Mutational analysis of a nanobody designed against sigma-70

The target is RNA polymerase subunit sigma-70 from Synechococcales.

Target sequence: MRALLEQLPELQGRVLKMRYGIDVDEPMSLTGIGRILGMSRDRVRNLERDGLAGLRRLSECVAAYVAG

Starting nanobody, numbered sequentially rather than by an antibody scheme: QVQLVESGGGPVEAGGSLRLSCAASGRTSDILMTAWFRQAPGKEREFLSVLTEIVNLTSIADSVKGRFTMSRDPAKITVYLQMNGLKPEDTAVYYCAAIYVVNFDPSSGPNIIDDWGQGTQVTVSS

Co-folded model of the target and the binder:
Amino acid sequence: MRALLEQLPELQGRVLKMRYGIDVDEPMSLTGIGRILGMSRDRVRNLERDGLAGLRRLSECVAAYVAG
Amino acid sequence: QVQLVESGGGPVEAGGSLRLSCAASGRTSDILMTAWFRQAPGKEREFLSVLTEIVNLTSIADSVKGRFTMSRDPAKITVYLQMNGLKPEDTAVYYCAAIYVVNFDPSSGPNIIDDWGQGTQVTVSS
Repeated sequence: MRALLEQLPELQGRVLKMRYGIDVDEPMSLTGIGRILGMSRDRVRNLERDGLAGLRRLSECVAAYVAG
Repeated sequence: QVQLVESGGGPVEAGGSLRLSCAASGRTSDILMTAWFRQAPGKEREFLSVLTEIVNLTSIADSVKGRFTMSRDPAKITVYLQMNGLKPEDTAVYYCAAIYVVNFDPSSGPNIIDDWGQGTQVTVSS
């Protein structure tokens, strides 16, 4: 998981780590992430959406490699 | 390090069904994907299906599409392979594998590590 997140644009990867509790103690809300990053909840939601789309594309690459 | 234990195999008549289970223990939080493979005697290992948790990705090999379905128990790190309409050519040892990604190499793609179960025998009689 962490290796895939590091392939994303920096802010998208950072938002997903906070959202899913990776490299942080527990998962955070969109509002909590926005408070830490100094941005609106709506911008955090868009970063999460774009980050999940990127994560899906990377996961599809791994799945294709596994299927082989 | 993950330990995987397959179960649910055994003898079955053609046309029958089996549900295989793969139970994972150990450091399961690092698993990116869980996959099913099979290997018949004298043949190369064949990919059957793969599932990842976070992005709801599921893929299944064309050779078993419509007959085999992969699923997971959301309360446990357990995945299942439901096998319907079994045929004698489905006779094989069935393995589950836990898939990890170490990094991405821009020239060669993902560097993957996997852990394998010991396998469970499925024997389909005609």

All structures and effects on binding are computed, not measured.

1. Ile54Phe + Gly109Phe is predicted to impair binding. In the parent sequence, Ile54 of CDR2 lies against target Met1, Tyr20 and Leu55, while Gly109 of CDR3 has no steady partner. The mutant cannot be placed reliably on the target, so its contacts cannot show which phenylalanine is responsible. Neither is kept.

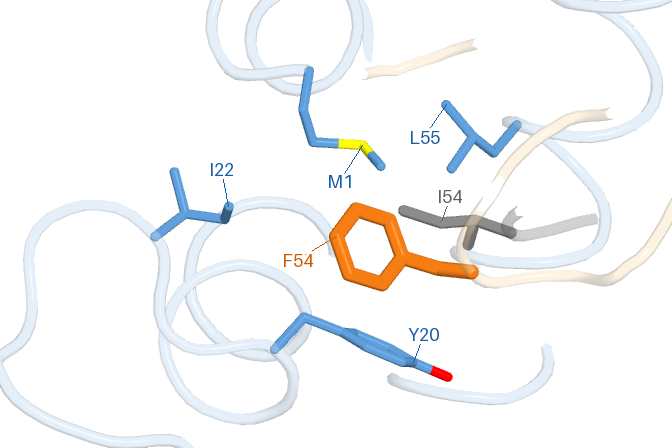
Ile54Phe, with the old side chain in gray, the new one in orange and target Met1, Tyr20, Ile22 and Leu55 in blue. In every panel, a dashed line is a polar contact in that particular model; a bond that most other predictions lack is treated as absent in the text.

2. Ile54Phe + Asp105Asn + Gly109Phe also comes out behind the parent sequence in the prediction. The added mutation neutralizes a CDR3 residue that has no stable target contact. The binding mode is again uncertain, and removing the charge does not rescue the paired phenylalanines.

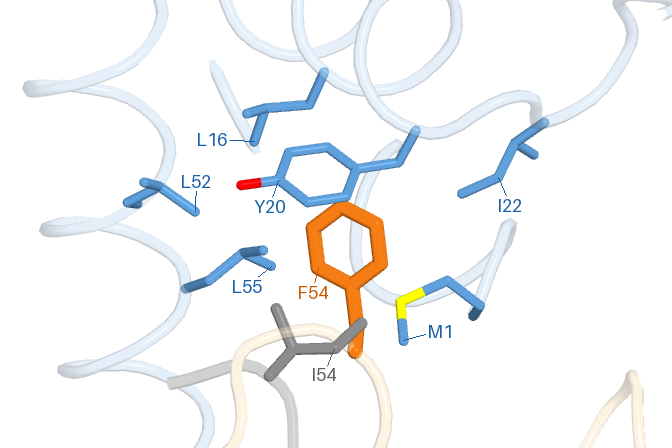
Ile54Phe near target Met1, Tyr20, Ile22 and Leu55.

3. Predicted affinity decreases with Ile99Leu + Phe104Tyr, both in CDR3. Leu99 reaches target Ala63 in addition to Val66, and Tyr104 retains the phenylalanine's contacts with target Leu4, Gln7 and Leu58. However, the nanobody shifts, separating its Leu32 from target Val62 and its Phe47 from target Val66 while forming other contacts. The cost may lie in this rearrangement.

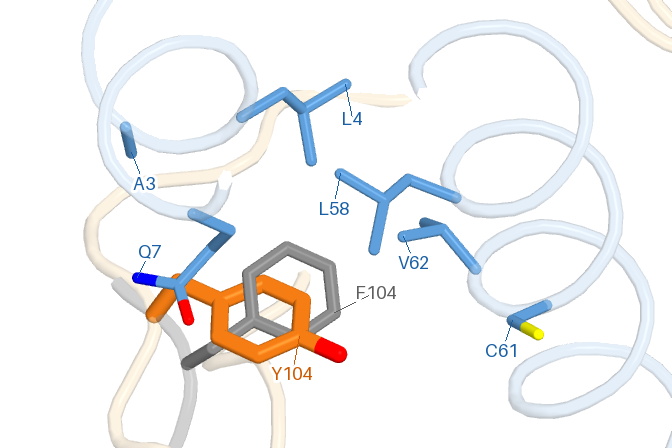
Phe104Tyr among target Leu4, Gln7, Leu58 and Val62.

4. Leu57Tyr + Val101Thr is inferior by the score. In the parent sequence, Leu57 of CDR2 touches target Glu60, and Val101 of CDR3 meets target Leu4 and Val62. Threonine would bring a hydroxyl to that nonpolar patch, a plausible penalty, but the mutant has no dependable placement and the two mutations are not separated.

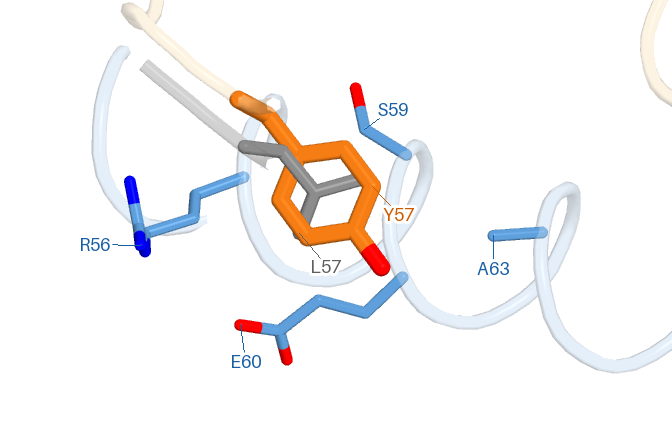
Leu57Tyr beside target Arg56, Ser59, Glu60 and Ala63.

5. Ile54Pro + Phe104Tyr + Ile112His leaves predicted affinity about unchanged and is not adopted. Pro54 keeps target Met1 but gives up Tyr20 and Leu55. Tyr104 adds contact with target Val62 and a backbone hydrogen bond with Gln7, while His112 in CDR3 exchanges target Val62 and Tyr65 for Val66. Gains and losses may cancel.

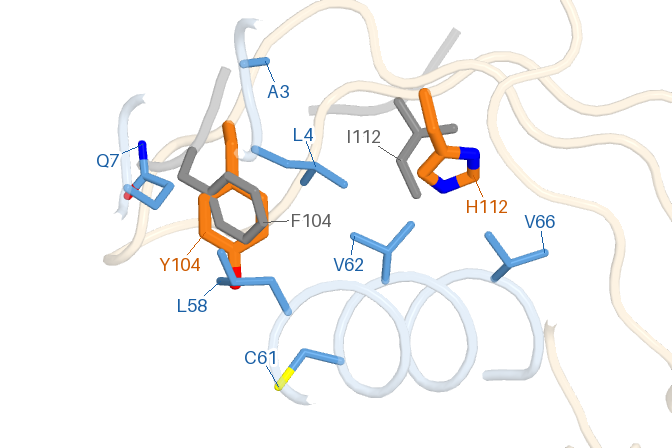
Phe104Tyr and Ile112His with target Leu4, Gln7, Leu58, Val62 and Val66.

6. Pro110Ala + Ile112Val lowers predicted affinity. Both original CDR3 residues rest on target Val62 and Tyr65, and Pro110 also reaches target Cys61. Shortening both side chains and releasing the proline's backbone constraint may loosen the loop, although the modelled complex is too uncertain to confirm this.

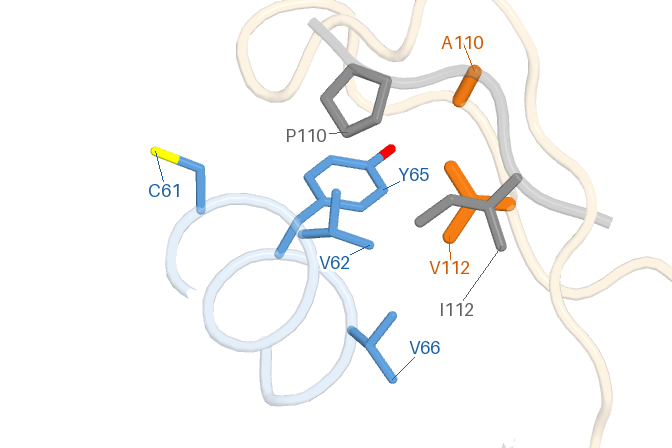
Pro110Ala and Ile112Val with target Cys61, Val62, Tyr65 and Val66.

7. Met33Gln + Leu57Tyr falls far behind in the prediction. Met33 of CDR1 normally covers Ser59, Val62 and Ala63 on a target helix, a mostly nonpolar surface that probably suits an amide poorly. No reliable orientation emerges, and because Leu57Tyr also occurs in mutant 4, the loss cannot be assigned to glutamine alone.

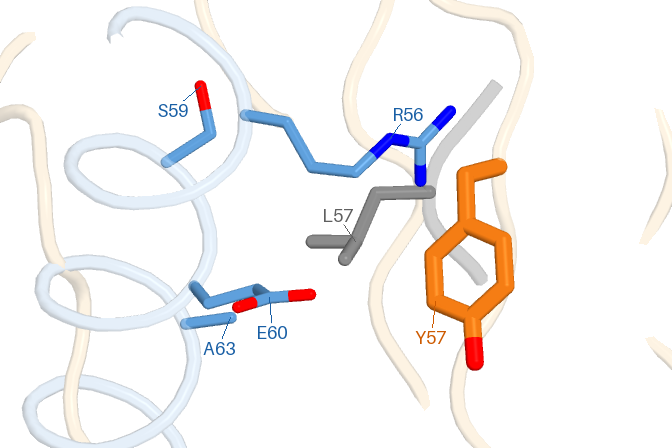
Leu57Tyr, laid onto the earlier design's pose, near target Arg56, Ser59, Glu60 and Ala63.

8. Asn56Gly + Asp105Gly is level with the parent sequence in the prediction. Neither loop position engages the target steadily before or after mutation, suggesting that these side chains are dispensable. The starting design remains the parent sequence.

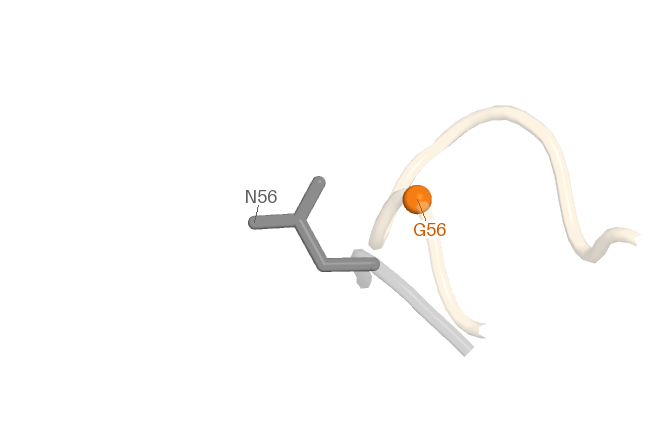
Asn56Gly, with the old binder laid onto the new pose and no target residue close enough to draw.

9. With Thr52Ile + Ile54Phe + Ile112Val, predicted affinity increases, and this mutant becomes the parent sequence. Thr52 of CDR2 has no steady contact, whereas Ile52 reaches target Met1, Leu55 and Ser59. Phe54 keeps target Met1 and Tyr20 and trades Leu55 for Ile22. The nanobody shifts, and Val112 moves from target Val62 and Tyr65 to Val66. Broader hydrophobic coverage by CDR2 is a plausible cause, though no mutation is isolated. Ile54Phe and Ile112Val both appear in earlier unfavorable mutants, so accompanying mutations matter.

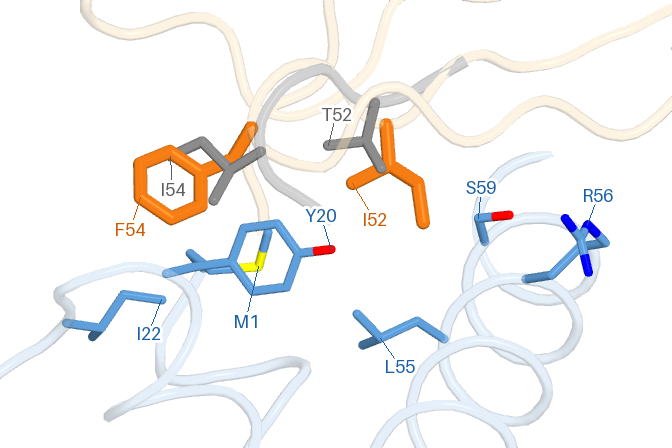
Thr52Ile and Ile54Phe near target Met1, Tyr20, Ile22, Leu55 and Ser59, with the old binder laid onto the new pose.

10. Leu32Asp + Ser108Arg is predicted to improve binding, and both mutations are carried forward. In CDR1, Asp32 gives up the leucine's contact with target Leu4 but stays against Met1 and hydrogen-bonds to its backbone. Binder Met33 picks up target Leu4, perhaps offsetting that loss. Position 108 in CDR3 only grazes target Tyr65 as either residue, so the contacts point toward Asp32 without proving its role.

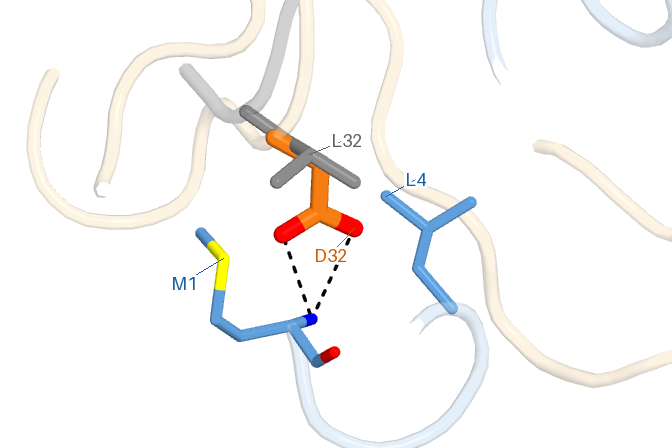
Leu32Asp beside target Met1 and Leu4.

11. Ile52Met + Leu57Trp + Val112Leu is far inferior to the new parent sequence by the score. Met52 adds target Leu4, Trp57 keeps target Arg56 but exchanges Leu52 for Leu55, and Leu112 settles against target Val62, Tyr65 and Val66, where valine makes only glancing contact. Binder Val55 loses target Leu55. The contacts do not explain so large a decline, although crowding is possible.

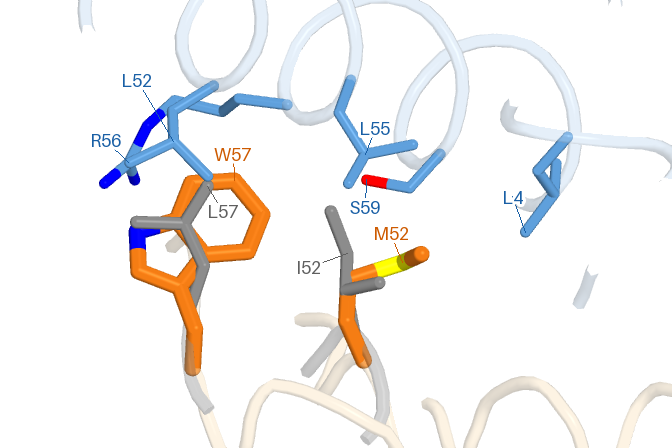
Ile52Met and Leu57Trp with target Leu4, Leu52, Leu55, Arg56 and Ser59.

12. Leu57Glu + Pro110Arg sharply decreases predicted affinity. Glu57 stays on target Leu52 and forms a salt bridge with Arg56, but that arginine loses its backbone hydrogen bond with binder Thr58 and its contact with binder Ser59. Arg110 keeps target Tyr65 and loses Val62. As in mutant 6, removing the proline may be costly, and the new ion pair does not rescue the combination.

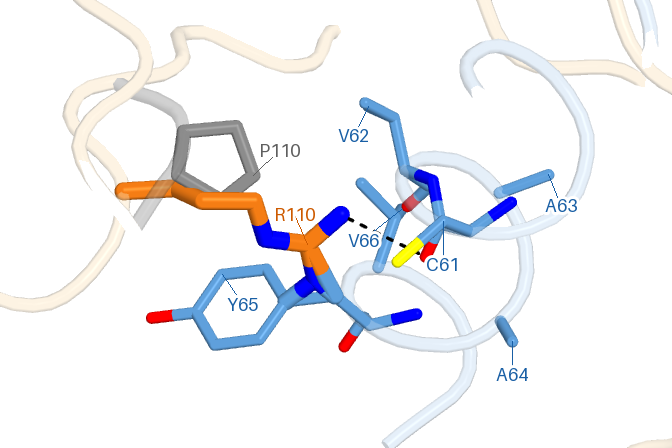
Pro110Arg along target residues Cys61 to Val66.

13. Leu57Thr + Asp114Glu makes little difference to predicted binding, so the parent sequence stands. Thr57 replaces the leucine's packing against target Leu52 and Arg56 with a hydrogen bond to Arg56, while binder Thr58 loses its backbone bond to that residue, possibly an even exchange. In CDR3, Glu114 touches target Val66 as aspartate does.

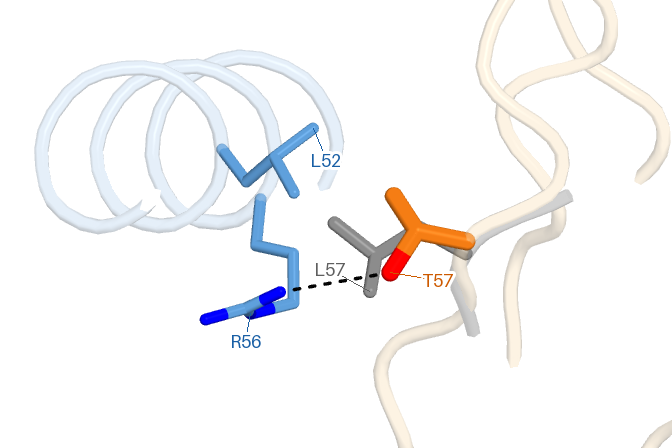
Leu57Thr beside target Leu52 and Arg56.

14. Asp32Val + Ser59Arg is predicted to impair binding severely. Val32 regains target Leu4 but forfeits the hydrogen bond to the Met1 backbone. In CDR2, binder Ser59 touches target Arg56 and hydrogen-bonds to Glu60, whereas Arg59 makes only a salt bridge with Glu60. The nanobody shifts, and its Met33 leaves target Val62. Either the lost polar bond at position 32 or a positive charge near target Arg56 could contribute.

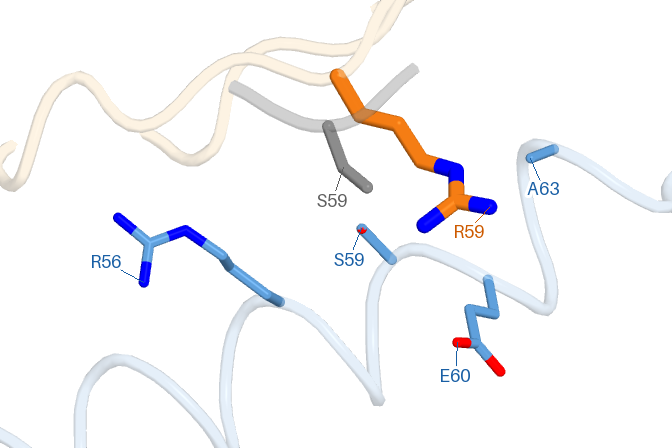
Binder mutation Ser59Arg with target Arg56, Ser59, Glu60 and Ala63.

15. Val55Thr + Phe104Ser comes out far behind in the prediction. In CDR2, Thr55 retains target Tyr20 but loses Leu52 and Leu55. Ser104 keeps target Ala3 and hydrogen-bonds to Gln7, but no longer reaches Leu4 or Val62. Both mutations withdraw nonpolar surface from hydrophobic patches, which probably outweighs the new bond.

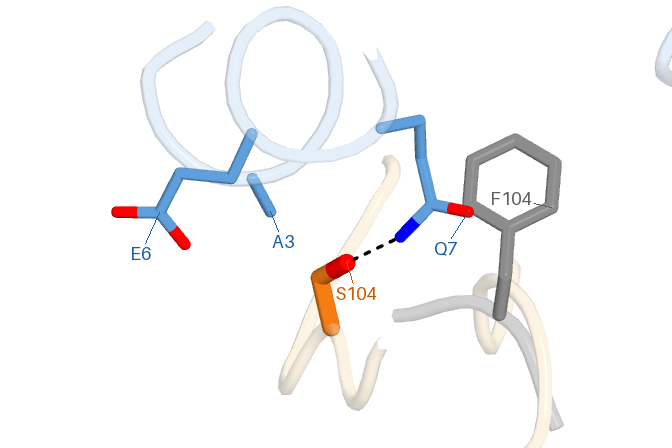
Phe104Ser near target Ala3, Glu6 and Gln7, with the old binder laid onto the new pose.

16. Ser59Tyr + Asp114Val comes out ahead in the prediction and is kept. Tyr59 leaves target Glu60, stays against Arg56 and hydrogen-bonds to the backbone of Leu52. Val114 gives target Val66 a nonpolar neighbor in place of a carboxylate. CDR1 also changes partners: Asp32 exchanges its bond to target Met1 for a salt bridge with Arg2, which gains backbone hydrogen bonds with binder Ser29 and Ile31. Any of these changes could underlie the gain.

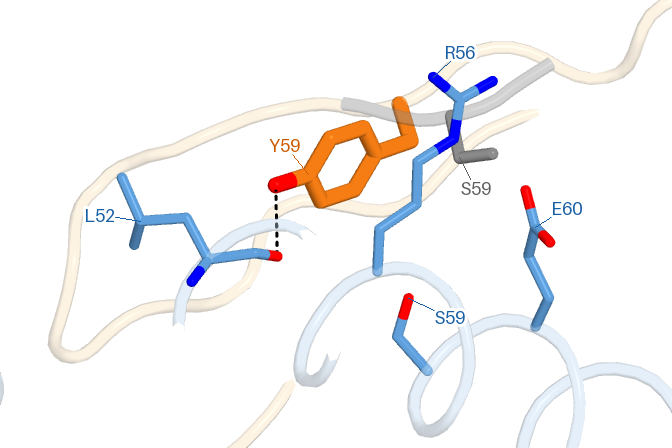
Binder mutation Ser59Tyr with target Leu52, Arg56, Ser59 and Glu60.

Mutant 16 is the best design overall, with a confidently modelled interface and predicted binding far better than that of the start. It carries Leu32Asp + Thr52Ile + Ile54Phe + Ser59Tyr + Ser108Arg + Ile112Val + Asp114Val.

Final sequence: QVQLVESGGGPVEAGGSLRLSCAASGRTSDIDMTAWFRQAPGKEREFLSVLIEFVNLTYIADSVKGRFTMSRDPAKITVYLQMNGLKPEDTAVYYCAAIYVVNFDPSRGPNVIVDWGQGTQVTVSS

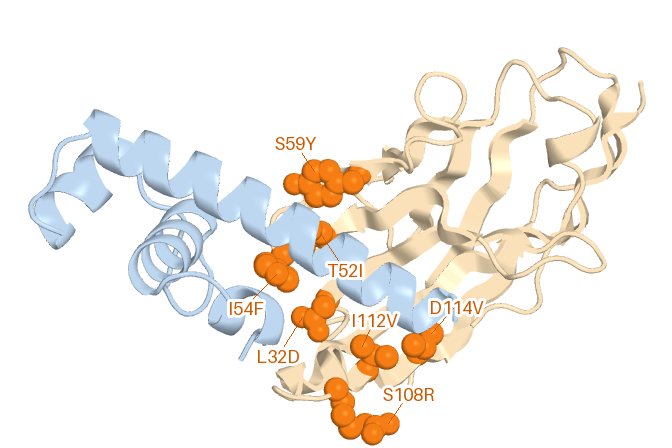
The final complex, with the target in pale blue, the binder in pale orange and side chains that differ from the start as orange spheres.

Against this target, the predictions favor a broad hydrophobic surface supported by a few polar bonds. In CDR2, aliphatic Ile52 and Val55 and aromatic Phe54 together cover target Leu55 and nearby Leu4, Leu5, Tyr20, Ile22 and Leu52. Nonpolar Met33 and Val101 and the ring of Phe104 gather around target Leu4 and Val62, while Pro110 meets target Val62 and Tyr65. Target Val66 is surrounded by binder Ile99, Val114 and the framework aromatics Phe37 and Trp116, and binder Phe47 rests on target Ala63. The favored polar partners are an acid at binder position 32 for target Arg2, and a tyrosine at position 59 that reaches the backbone of target Leu52.

The predictions disfavor combinations that put small or flexible polar residues at binder positions 33, 55, 101 or 104, replace Pro110, or introduce phenylalanine at 109, arginine at 59, or an aromatic or acidic residue at 57. Because every mutant carries several mutations, these preferences remain inferences. An added salt bridge or a larger side chain does not ensure higher predicted affinity, particularly when existing contacts are lost in exchange.